A phenylalanine on one of the target's helices lies at the edge of this site, which runs from a hydrophobic helical face across to strands and loops rich in acidic side chains. The target is a polymerase beta nucleotidyltransferase domain-containing protein from unclassified Chloroflexota, and the binder is a helical minibinder of 91 residues. All structures and outcomes here are computed predictions, with no affinity measurements behind them.

Target sequence: MTADRDWLRRFCYNLCMELSEEQRQKLRELGEKFDLELVLLYGSRIKGTSHEGSDVDIAVFTKKPIDFRTFLSLYSALSEVLAPLEGELDLVDLRGKDPLFLYQIFANSWLLYGDPTAYNEFRAFAFRNYFDSRDIFRLEKILVHRYQEYLNKTYAR

Starting binder: GPTKKDYKLYAYRLLRKALSKIREARENGEDPLEAVREYRAQQSEEARRLFLSLMDFVIRRNPSFFDRDPSREEILDEIEQFFDKYPEFSQ

A model of the two together, with the target as the first chain:
């Protein structure tokens, strides 16, 4: 009970303390320039397992599909904005990702840019989609594992 | 559009991530190849091609690269050599 309250307080304070106002303004400008729906922080910095040199794990949800060249431009721009966090940026585009990946991201993430209502709607969708697809996802994981084993035995690298 | 520097920055990130995934998997008693494959699967088709080509290039030049803790200079050197040999990946 006391631990539950401490967790909530730590979570709220961490969300507020990660970005300066200057960084937030620059991030908003990037969100508009690249037509982003959401920018999320996830990974070790959310879980409290980060160390010196830990990655800055960023997920974006783009309003429209982007090509690789645009993704690289976004990566470079975000790296510049987030440089004060002192870690190497890892960027993923959430469009087209599988249900387990989306569930994991939305379960443990902080919203850095985007409409909070949209964020909560996407999060609710990610949870429903994952739970509705668990049997199919489990089967898919098994089939991918079997295929990878075939490749490893056939083409050993 | 993206510059050659942007491609090199991203390639550096990919090698650092592969090294991290392999180290992490070994520490946890997990399969390093599976960890790298899972990360690679979350990339776009073009990013996967760059990643696979880069890893293949590095492994052929230095078979133990992913079995040790290469320096930043070593990683940057591999990236420079890669784009020198395969400039089409920076287009």
């Amino acid at each position: 009970m006391t631990a539950d309250r401490d967790w909530l307080r730590r979570f709220c304070y961490n969300l507020c303390m990660e970005l300066s106002e200057e960084q937030r303004q620059k991030l908003r400008e990037l969100g508009e320039k690249f037509d982003l729906e959401l920018v999320l922080l996830y990974g070790s910095r959310i879980k409290g397992t980060s160390h010196e040199g830990s990655d800055v794990d960023i997920a974006v949800f783009t309003k429209k599909p982007i090509d690789f060249r645009t993704f690289l431009s976004l990566y470079s721009a975000l790296s510049e904005v987030l440089a004060p966090l002192e870690g190497e940026l890892d960027l993923v585009d959430l469009r087209g990702k599988d249900p387990l990946f989306l569930y994991q991201i939305f379960a443990n993430s902080w919203l850095l840019y985007g409409d909070p209502t949209a964020y909560n709607e996407f999060r609710a969708f990610a949870f429903r989609n994952y739970f509705d697809s668990r049997d199919i996802f489990r089967l898919e994981k098994i089939l991918v594992h079997r295929y990878q084993e075939y490749l490893n035995k056939t083409y050993a690298r | 559009g993206p510059t050659k520097k942007d491609y090199k920055l991203y390639a550096y990130r990919l090698l650092r991530k592969a090294l991290s995934k392999i180290r992490e998997a070994r520490e946890n008693g997990e399969d390093p190849l599976e960890a790298v494959r899972e990360y690679r699967a979350q990339q776009s088709e073009e990013a996967r091609r760059l990643f696979l080509s880069l890893m293949d290039f590095v492994i052929r030049r230095n078979p133990s690269f992913f079995d040790r803790d290469p320096s930043r200079e070593e990683i940057l050197d591999e990236i420079e050599q890669f784009f020198d040999k395969y400039p089409e990946f920076s287009q």

Each mutant is made from the template, meaning the best design so far, and replaces it only if predicted to be better. Mutated residues always belong to the binder, and the partners named for them belong to the target.

## Mutant 1

Q: Leu9 packs against Tyr75, Arg37 grazes Gln148, and Gln42 rests on Phe101 while its backbone hydrogen-bonds to Lys97. Are L9E, R37K and Q42A together expected to enhance or reduce affinity?

A: They are expected to reduce it greatly, and no reliable complex emerges. A charge beside Tyr75 and lost cover for Phe101 are both plausible causes.

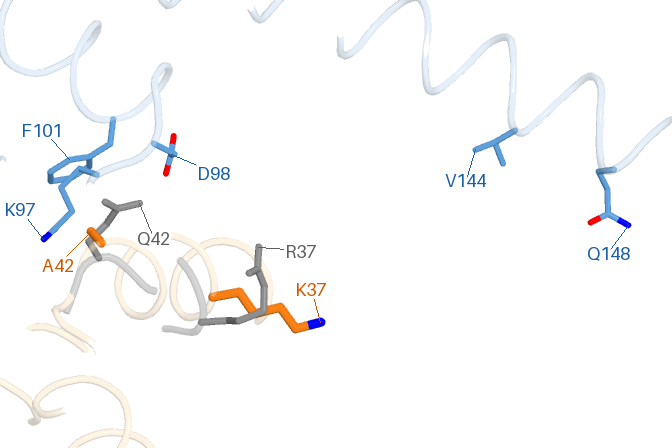
Q42A and R37K near the target's Lys97, Phe101 and Gln148, with old side chains gray, new ones orange and target residues blue. These views use one predicted model apiece and draw its polar contacts as dashes; the text follows the consensus of the predictions, so the two can differ.

## Mutant 2

Q: Tyr7 touches Leu72, Tyr10 nestles among Phe68, Phe71, Leu72 and Tyr75, Tyr12 brushes Glu88, and Gln42 meets Lys97 and Phe101. Can Y7W, Y10L, Y12N and Q42W be regarded as beneficial for target engagement?

A: No, they are predicted to be highly detrimental, leaving the binding mode uncertain. Y10L is a natural suspect, since leucine probably cannot cover the patch as a ring does.

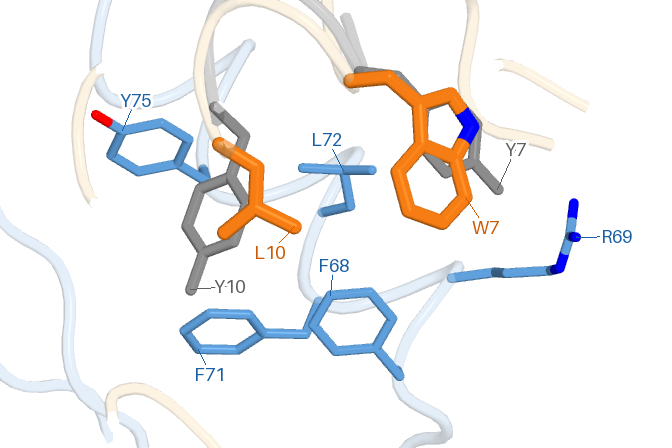
Y10L and Y7W beside the target's Phe68, Phe71, Leu72 and Tyr75.

## Mutant 3

Q: Pro2 lies against Arg69 and Leu72, Arg16 pairs with Glu88, Lys17 pairs with Asp55 and Asp90, and Leu33 has no stable partner. Hypothetically, would P2A, R16D, K17P and L33I make binding worse or better?

A: Much worse, by prediction, with no dependable placement. Two positive charges facing acids disappear, and proline may also break the first helix.

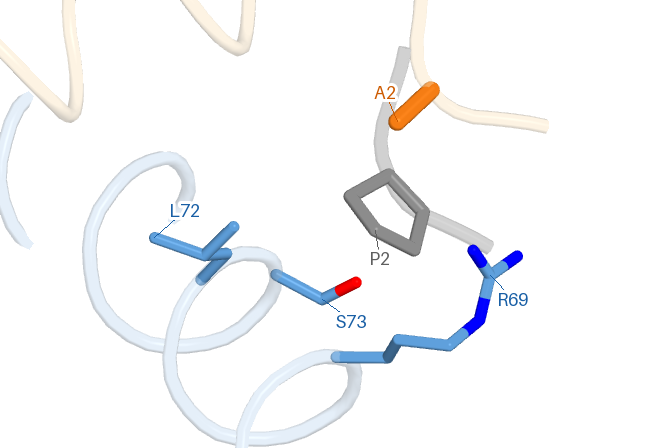
P2A, with the mutant laid onto the earlier design's pose, near the target's Arg69, Leu72 and Ser73.

## Mutant 4

Q: Gly1 skims Arg69 and Ser73. Arg13 pairs with Asp55, touches Tyr75, Glu88 and Leu89, and hydrogen-bonds to the Leu89 backbone. Arg16 pairs with Glu88, and Glu46 both packs against Phe68 and hydrogen-bonds to its backbone. Is the G1Y, R13T, R16N, E46A mutant a tighter or looser binder than the template?

A: It is modelled as far looser and cannot be placed with confidence. Shortening three interface side chains probably weakens both ends of the site.

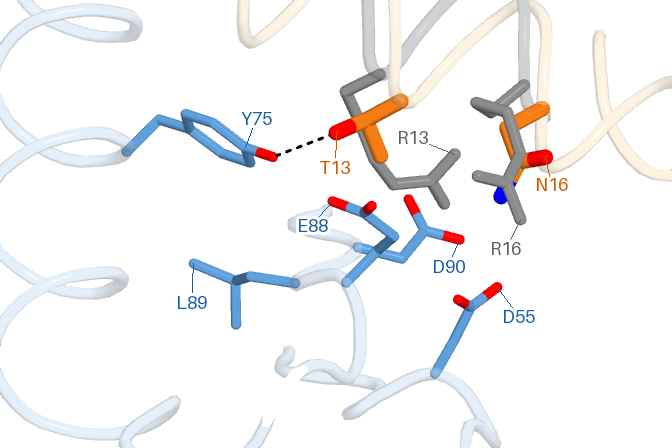
R13T and R16N near the target's Asp55, Tyr75, Glu88, Leu89 and Asp90.

## Mutant 5

Q: Leu9 rests on Tyr75, and Gln91 only just reaches Arg69. Do L9E and Q91A help or hurt?

A: They hurt predicted binding. Glu9 merely skims Tyr75 and Ser76, while Ala91 stays marginal. The binder's Lys17 gains packing with Asp90, and its Leu50 leaves Phe68. A carboxylate is likely a poor substitute for leucine against an aromatic ring.

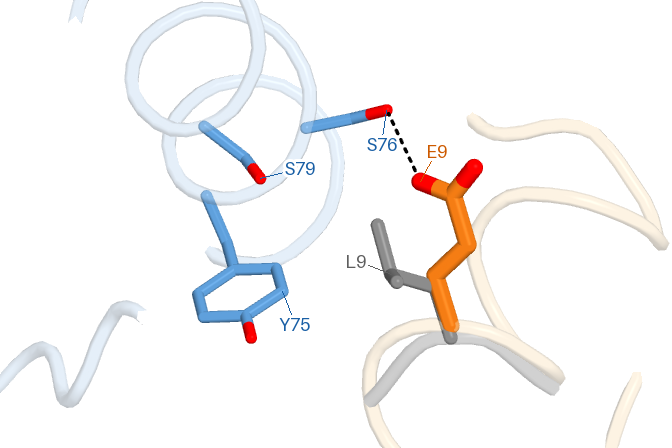
L9E beside the target's Tyr75, Ser76 and Ser79.

## Mutant 6

Q: Gly1 grazes Arg69 and Ser73, and Lys17 forms salt bridges with Asp55 and Asp90. Are G1S and K17R expected to be affinity-enhancing or affinity-reducing?

A: They are expected to be reducing. Ser1 remains peripheral, while Arg17 keeps both bridges and adds Asp57. The binder's Arg16 also reaches Asp55, though its Leu50 loses Phe68. These contacts do not readily explain the decline: extra salt bridges are no guarantee of improvement.

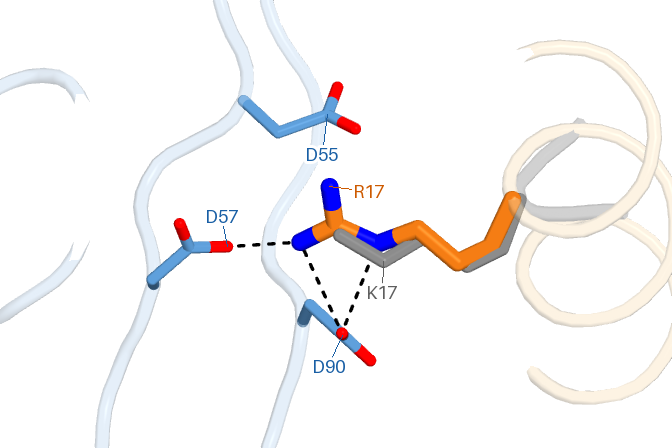
K17R among the target's Asp55, Asp57 and Asp90.

## Mutant 7

Q: Pro2 touches Arg69 and Leu72, Gln42 meets Lys97 and Phe101, and Glu46 holds Phe68. Can P2I, Q42F and E46P be regarded as beneficial for engagement?

A: No, the prediction is strongly detrimental, without a trustworthy complex. Proline cannot donate a hydrogen bond, so it may undo the link to the Phe68 backbone, though the other mutations could contribute.

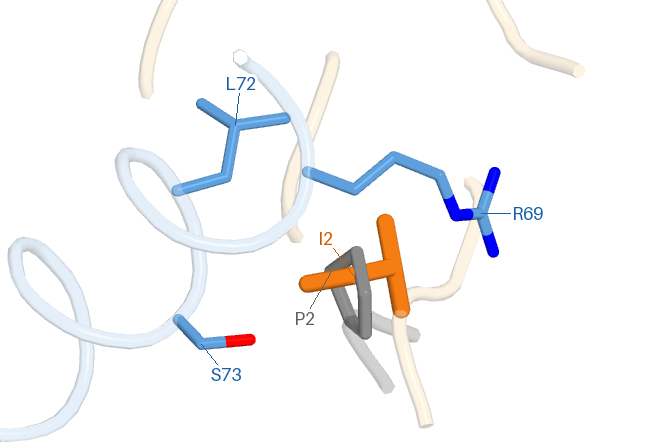
P2I near the target's Arg69, Leu72 and Ser73.

## Mutant 8

Q: Tyr39 hydrogen-bonds to Asp90, and Arg72 forms a salt bridge with Glu88. Would Y39R and R72Y make this binder worse or better?

A: Worse, in the model. Arg39 gains a salt bridge to Asp90, but Tyr72 finds no lasting partner. The new ion pair apparently fails to repay the loss of the old one, or of the ring at position 39.

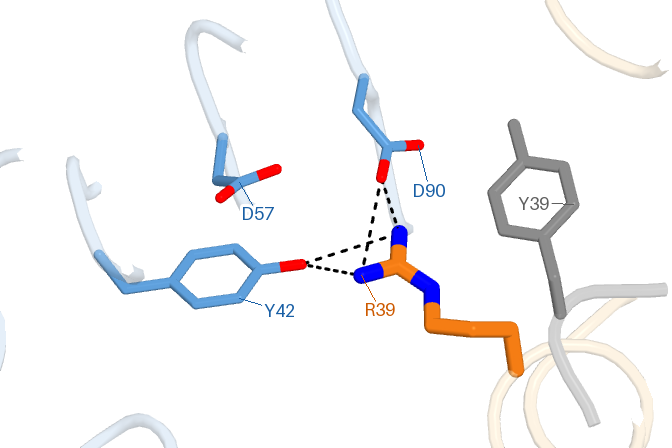
Y39R with the target's Tyr42, Asp57 and Asp90.

## Mutant 9

Q: Gln42 contacts Lys97 and Phe101, Glu46 contacts Phe68, and Gln91 brushes Arg69. Relative to the template, is the Q42L, E46I, Q91I mutant tighter or looser?

A: Far looser, as computed, with no clear binding mode. All three mutations replace polar groups with hydrocarbon, which suggests that nearby aromatic rings do not make these positions hydrophobic pockets.

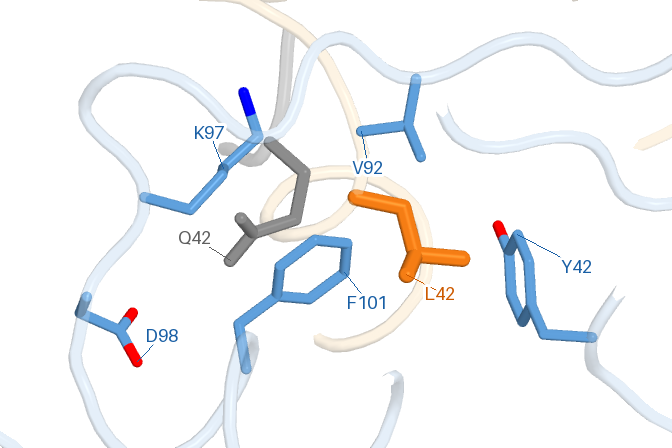
Q42L near the target's Val92, Lys97, Asp98 and Phe101.

## Mutant 10

Q: Leu9 packs against Tyr75, and Glu46 against Phe68. Do L9F and E46S help or hurt?

A: They are predicted to hurt badly, and the binder's position becomes uncertain. Phenylalanine may fit poorly beside Tyr75, or serine may be too short to cover Phe68.

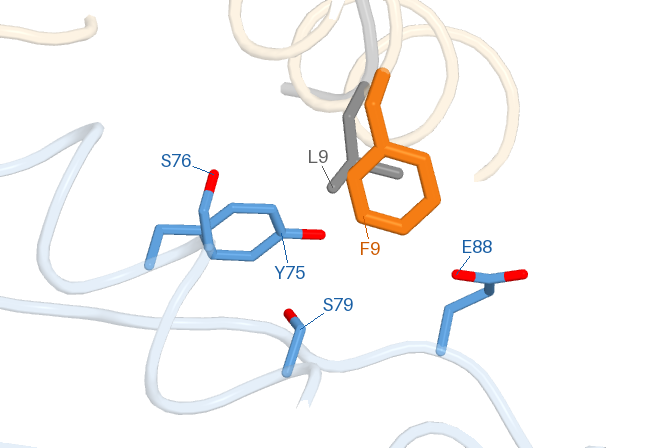
L9F beside the target's Tyr75, Ser76, Ser79 and Glu88.

## Mutant 11

Q: Tyr7 touches Leu72, Arg13 engages Asp55, Tyr75, Glu88 and Leu89, and Glu34 grazes Gln148. Are Y7M, R13Q and E34D expected to enhance or reduce affinity?

A: They are expected to reduce it. Met7 reaches Phe68 as well as Leu72, and Asp34 makes no stable contact. Gln13 packs against Tyr75, Leu89 and Asp90 without the salt bridge or hydrogen bond. The binder's Arg16 picks up Asp55 and the Gly53 backbone, while its Leu50 leaves Phe68. Glutamine may bring a polar tip into the interface without a partner for it.

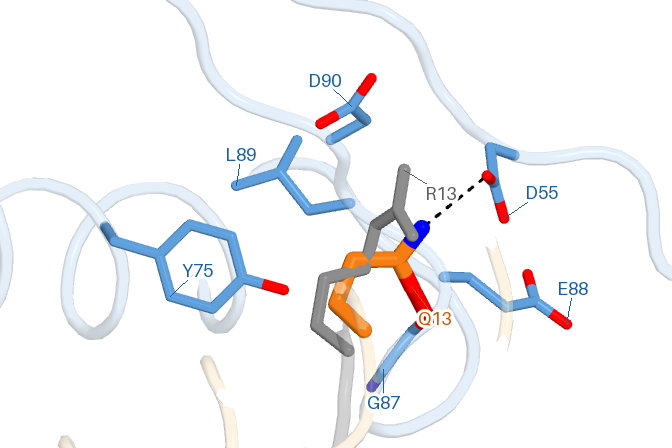
R13Q near the target's Asp55, Tyr75, Leu89 and Asp90.

## Mutant 12

Q: Tyr7 rests on Leu72, Leu9 on Tyr75 and Glu46 on Phe68, while Glu34 skims Gln148. Can Y7V, L9I, E34N and E46M be regarded as beneficial?

A: No, they are modelled as very detrimental, and no convincing complex forms. Valine and isoleucine branch close to the backbone and may suit the first helix poorly. Glu46 is also absent again, as in several earlier mutants that could not be placed.

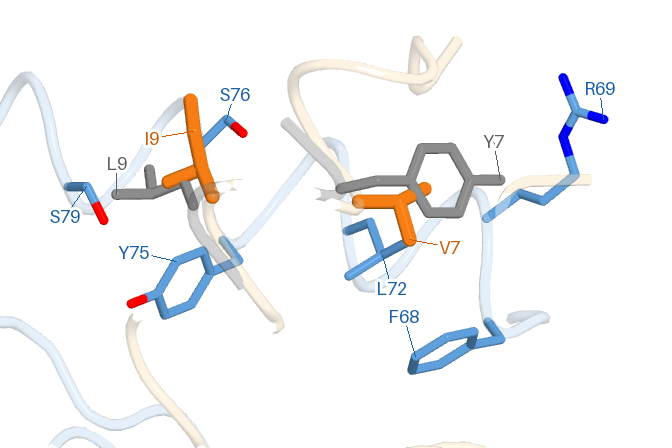
Y7V and L9I near the target's Phe68, Leu72 and Tyr75.

## Mutant 13

Q: Ala47 packs against Phe68, and Arg60 has no regular partner. Hypothetically, would A47H and R60L make binding worse or better?

A: Much worse, according to the prediction, which finds no reliable arrangement. Histidine probably crowds Phe68 where a methyl group fits, although R60L could affect the binder's fold.

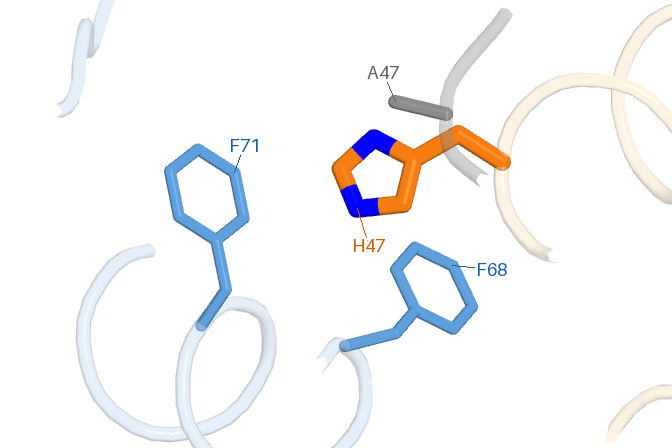
A47H beside the target's Phe68 and Phe71.

## Mutant 14

Q: Tyr7 touches Leu72, Leu9 touches Tyr75, and Ile59 makes no stable target contact. Is the Y7F, L9D, I59L mutant tighter or looser than the template?

A: It is predicted to be looser. Phe7 covers both Phe68 and Leu72, but Asp9 loses hold of the target, and Leu59 stays uninvolved. As with L9E, an acid at position 9 is the likeliest liability.

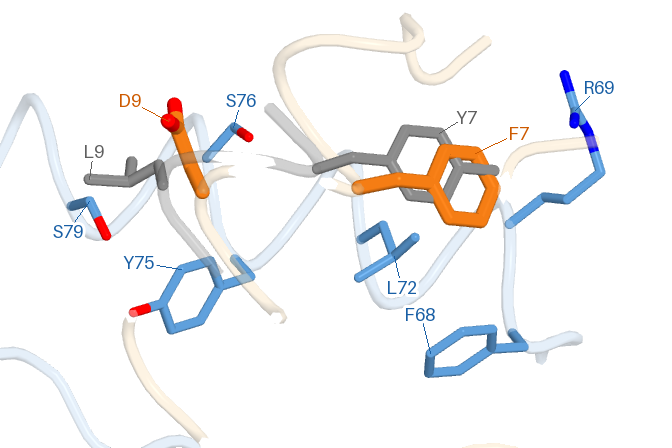
Y7F and L9D near the target's Phe68, Leu72 and Tyr75.

## Mutant 15

Q: Pro2 lies against Arg69 and Leu72, Lys4 has no lasting partner, and Tyr7 touches Leu72. Do P2A, K4R and Y7F help or hurt?

A: They help predicted binding, and this mutant becomes the template. Ala2 keeps both contacts and adds a backbone hydrogen bond to Ser73, while Arg4 stays free. Phe7 packs against Phe68, Arg69 and Leu72, and the binder's Asp6 now touches Leu72. The helix seems to seat more snugly. P2A and Y7F each appeared in a poorer mutant, so their companions matter.

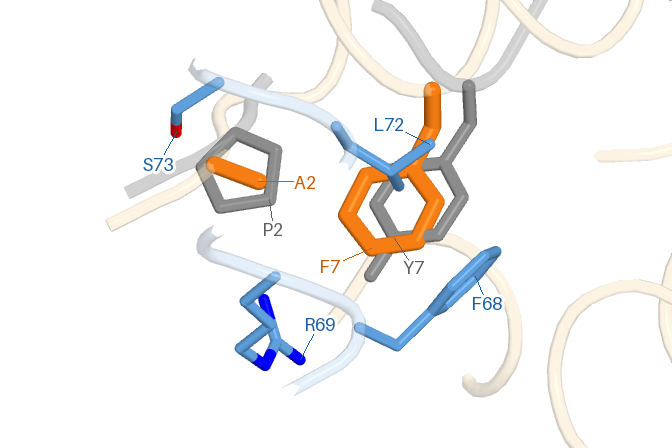
P2A and Y7F beside the target's Phe68, Arg69, Leu72 and Ser73.

## Mutant 16

Q: Asp6 touches Leu72 and hydrogen-bonds to Ser76, Arg16 pairs with Glu88, and Ser90 grazes Arg69. Are D6W, R16Y and S90L expected to be affinity-enhancing or affinity-reducing?

A: They are expected to be sharply reducing. Trp6 packs against Leu72 and Ser73 but loses the hydrogen bond, Tyr16 only skims the loops, and Leu90 stays marginal. The binder's Thr3 and Tyr12 gain contacts, but its Ala2 comes away from Arg69 and Leu72. The bulky rings probably shift the helix while removing two polar anchors.

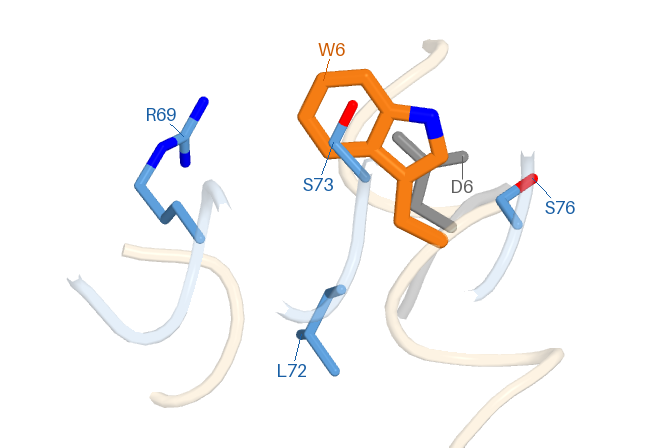
D6W near the target's Arg69, Leu72, Ser73 and Ser76.

## Mutant 17

Q: In the current template, Arg13 forms salt bridges with Asp55, Glu88 and Asp90 and contacts Tyr75 and Leu89, while Gln42 just brushes Lys97. Can R13M and Q42R be regarded as beneficial for engagement?

A: Yes, they are predicted to be beneficial, and both enter the template. Met13 retains only Tyr75, and Arg42 packs against Phe101. The lost bridges make this hard to explain from contacts. Methionine may be less costly to bury than arginine or glutamine, or Arg42 may supply the gain.

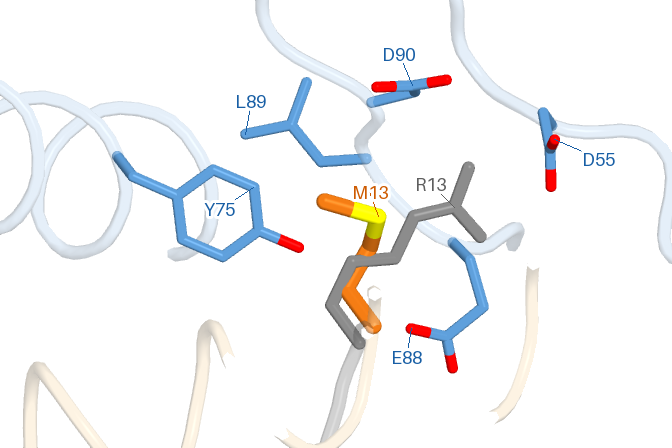
R13M near the target's Asp55, Tyr75, Glu88, Leu89 and Asp90.

## Mutant 18

Q: Tyr12 now packs against Glu88, Gln43 grazes Leu91, and Lys5 and Leu76 have no stable partners. Would K5E, Y12F, Q43K and L76Q make binding worse or better?

A: Better, as modelled, and all four are kept. Phe12 lies on Glu86 and Gly87, Lys43 forms a salt bridge with Asp90, Gln76 brushes Glu86, and Glu5 stays free. The binder's Leu9, Met13 and Arg16 gain Glu86, Gly87 and Asp55 respectively. Closer loop packing and the added ion pairs may share the credit. Its Leu50 leaves Phe68 here too, so that contact appears dispensable.

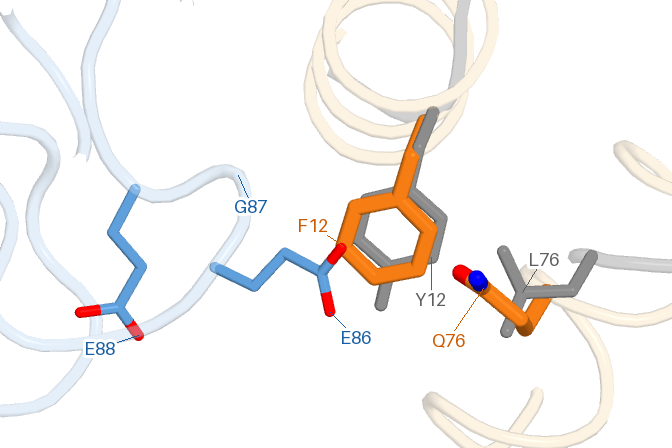
Y12F and L76Q beside the target's Glu86, Gly87 and Glu88.

## The resulting binder

Mutant 18 is the best overall, predicted to be far better than the starting design and to have a well-defined interface. It carries P2A, K4R, K5E, Y7F, Y12F, R13M, Q42R, Q43K and L76Q.

Final binder: GATREDFKLYAFMLLRKALSKIREARENGEDPLEAVREYRARKSEEARRLFLSLMDFVIRRNPSFFDRDPSREEIQDEIEQFFDKYPEFSQ

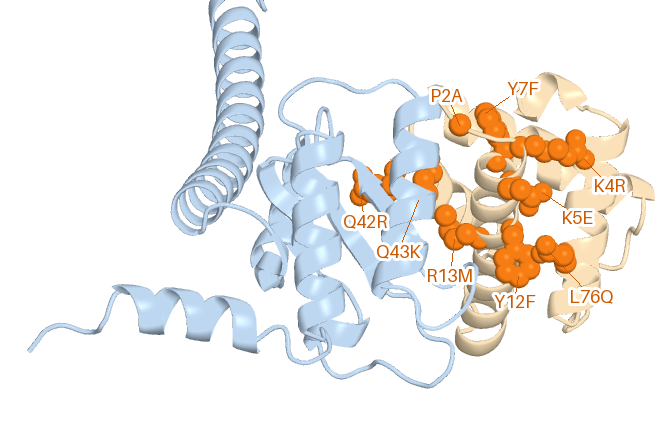
The whole final complex, with the target pale blue, the binder pale orange and side chains that differ from the start as orange spheres.

## What this target wants

No mutation is tested alone, so these preferences are inferences. On the target's Phe68, Leu72 and Tyr75 face, the predictions favor binder aromatics at 7 and 10, hydrophobic Leu9 and Met13, and small residues at 2 and 47. The binder's Asp6 hydrogen-bonds to the target's Ser76, and its Phe12 covers the loop at the target's Glu86 and Gly87. The binder's Glu46 is best left against Phe68, since every mutant replacing it loses a reliable binding mode.

Around the target's Asp55, Glu88 and Asp90, the predictions favor positive charge from the binder's Arg16, Lys17, Lys43 and Arg72, supported by a hydrogen bond from its Tyr39. The binder's Arg42 suits the target's Asp98 and Phe101, pairing with one and packing against the other.

The predictions disfavor acids at binder position 9, bulk at 6 or 47, hydrophobic replacements at 42, proline within the contact helices, and loss of the charge at 16. They also caution against choosing a design simply because it makes more salt bridges.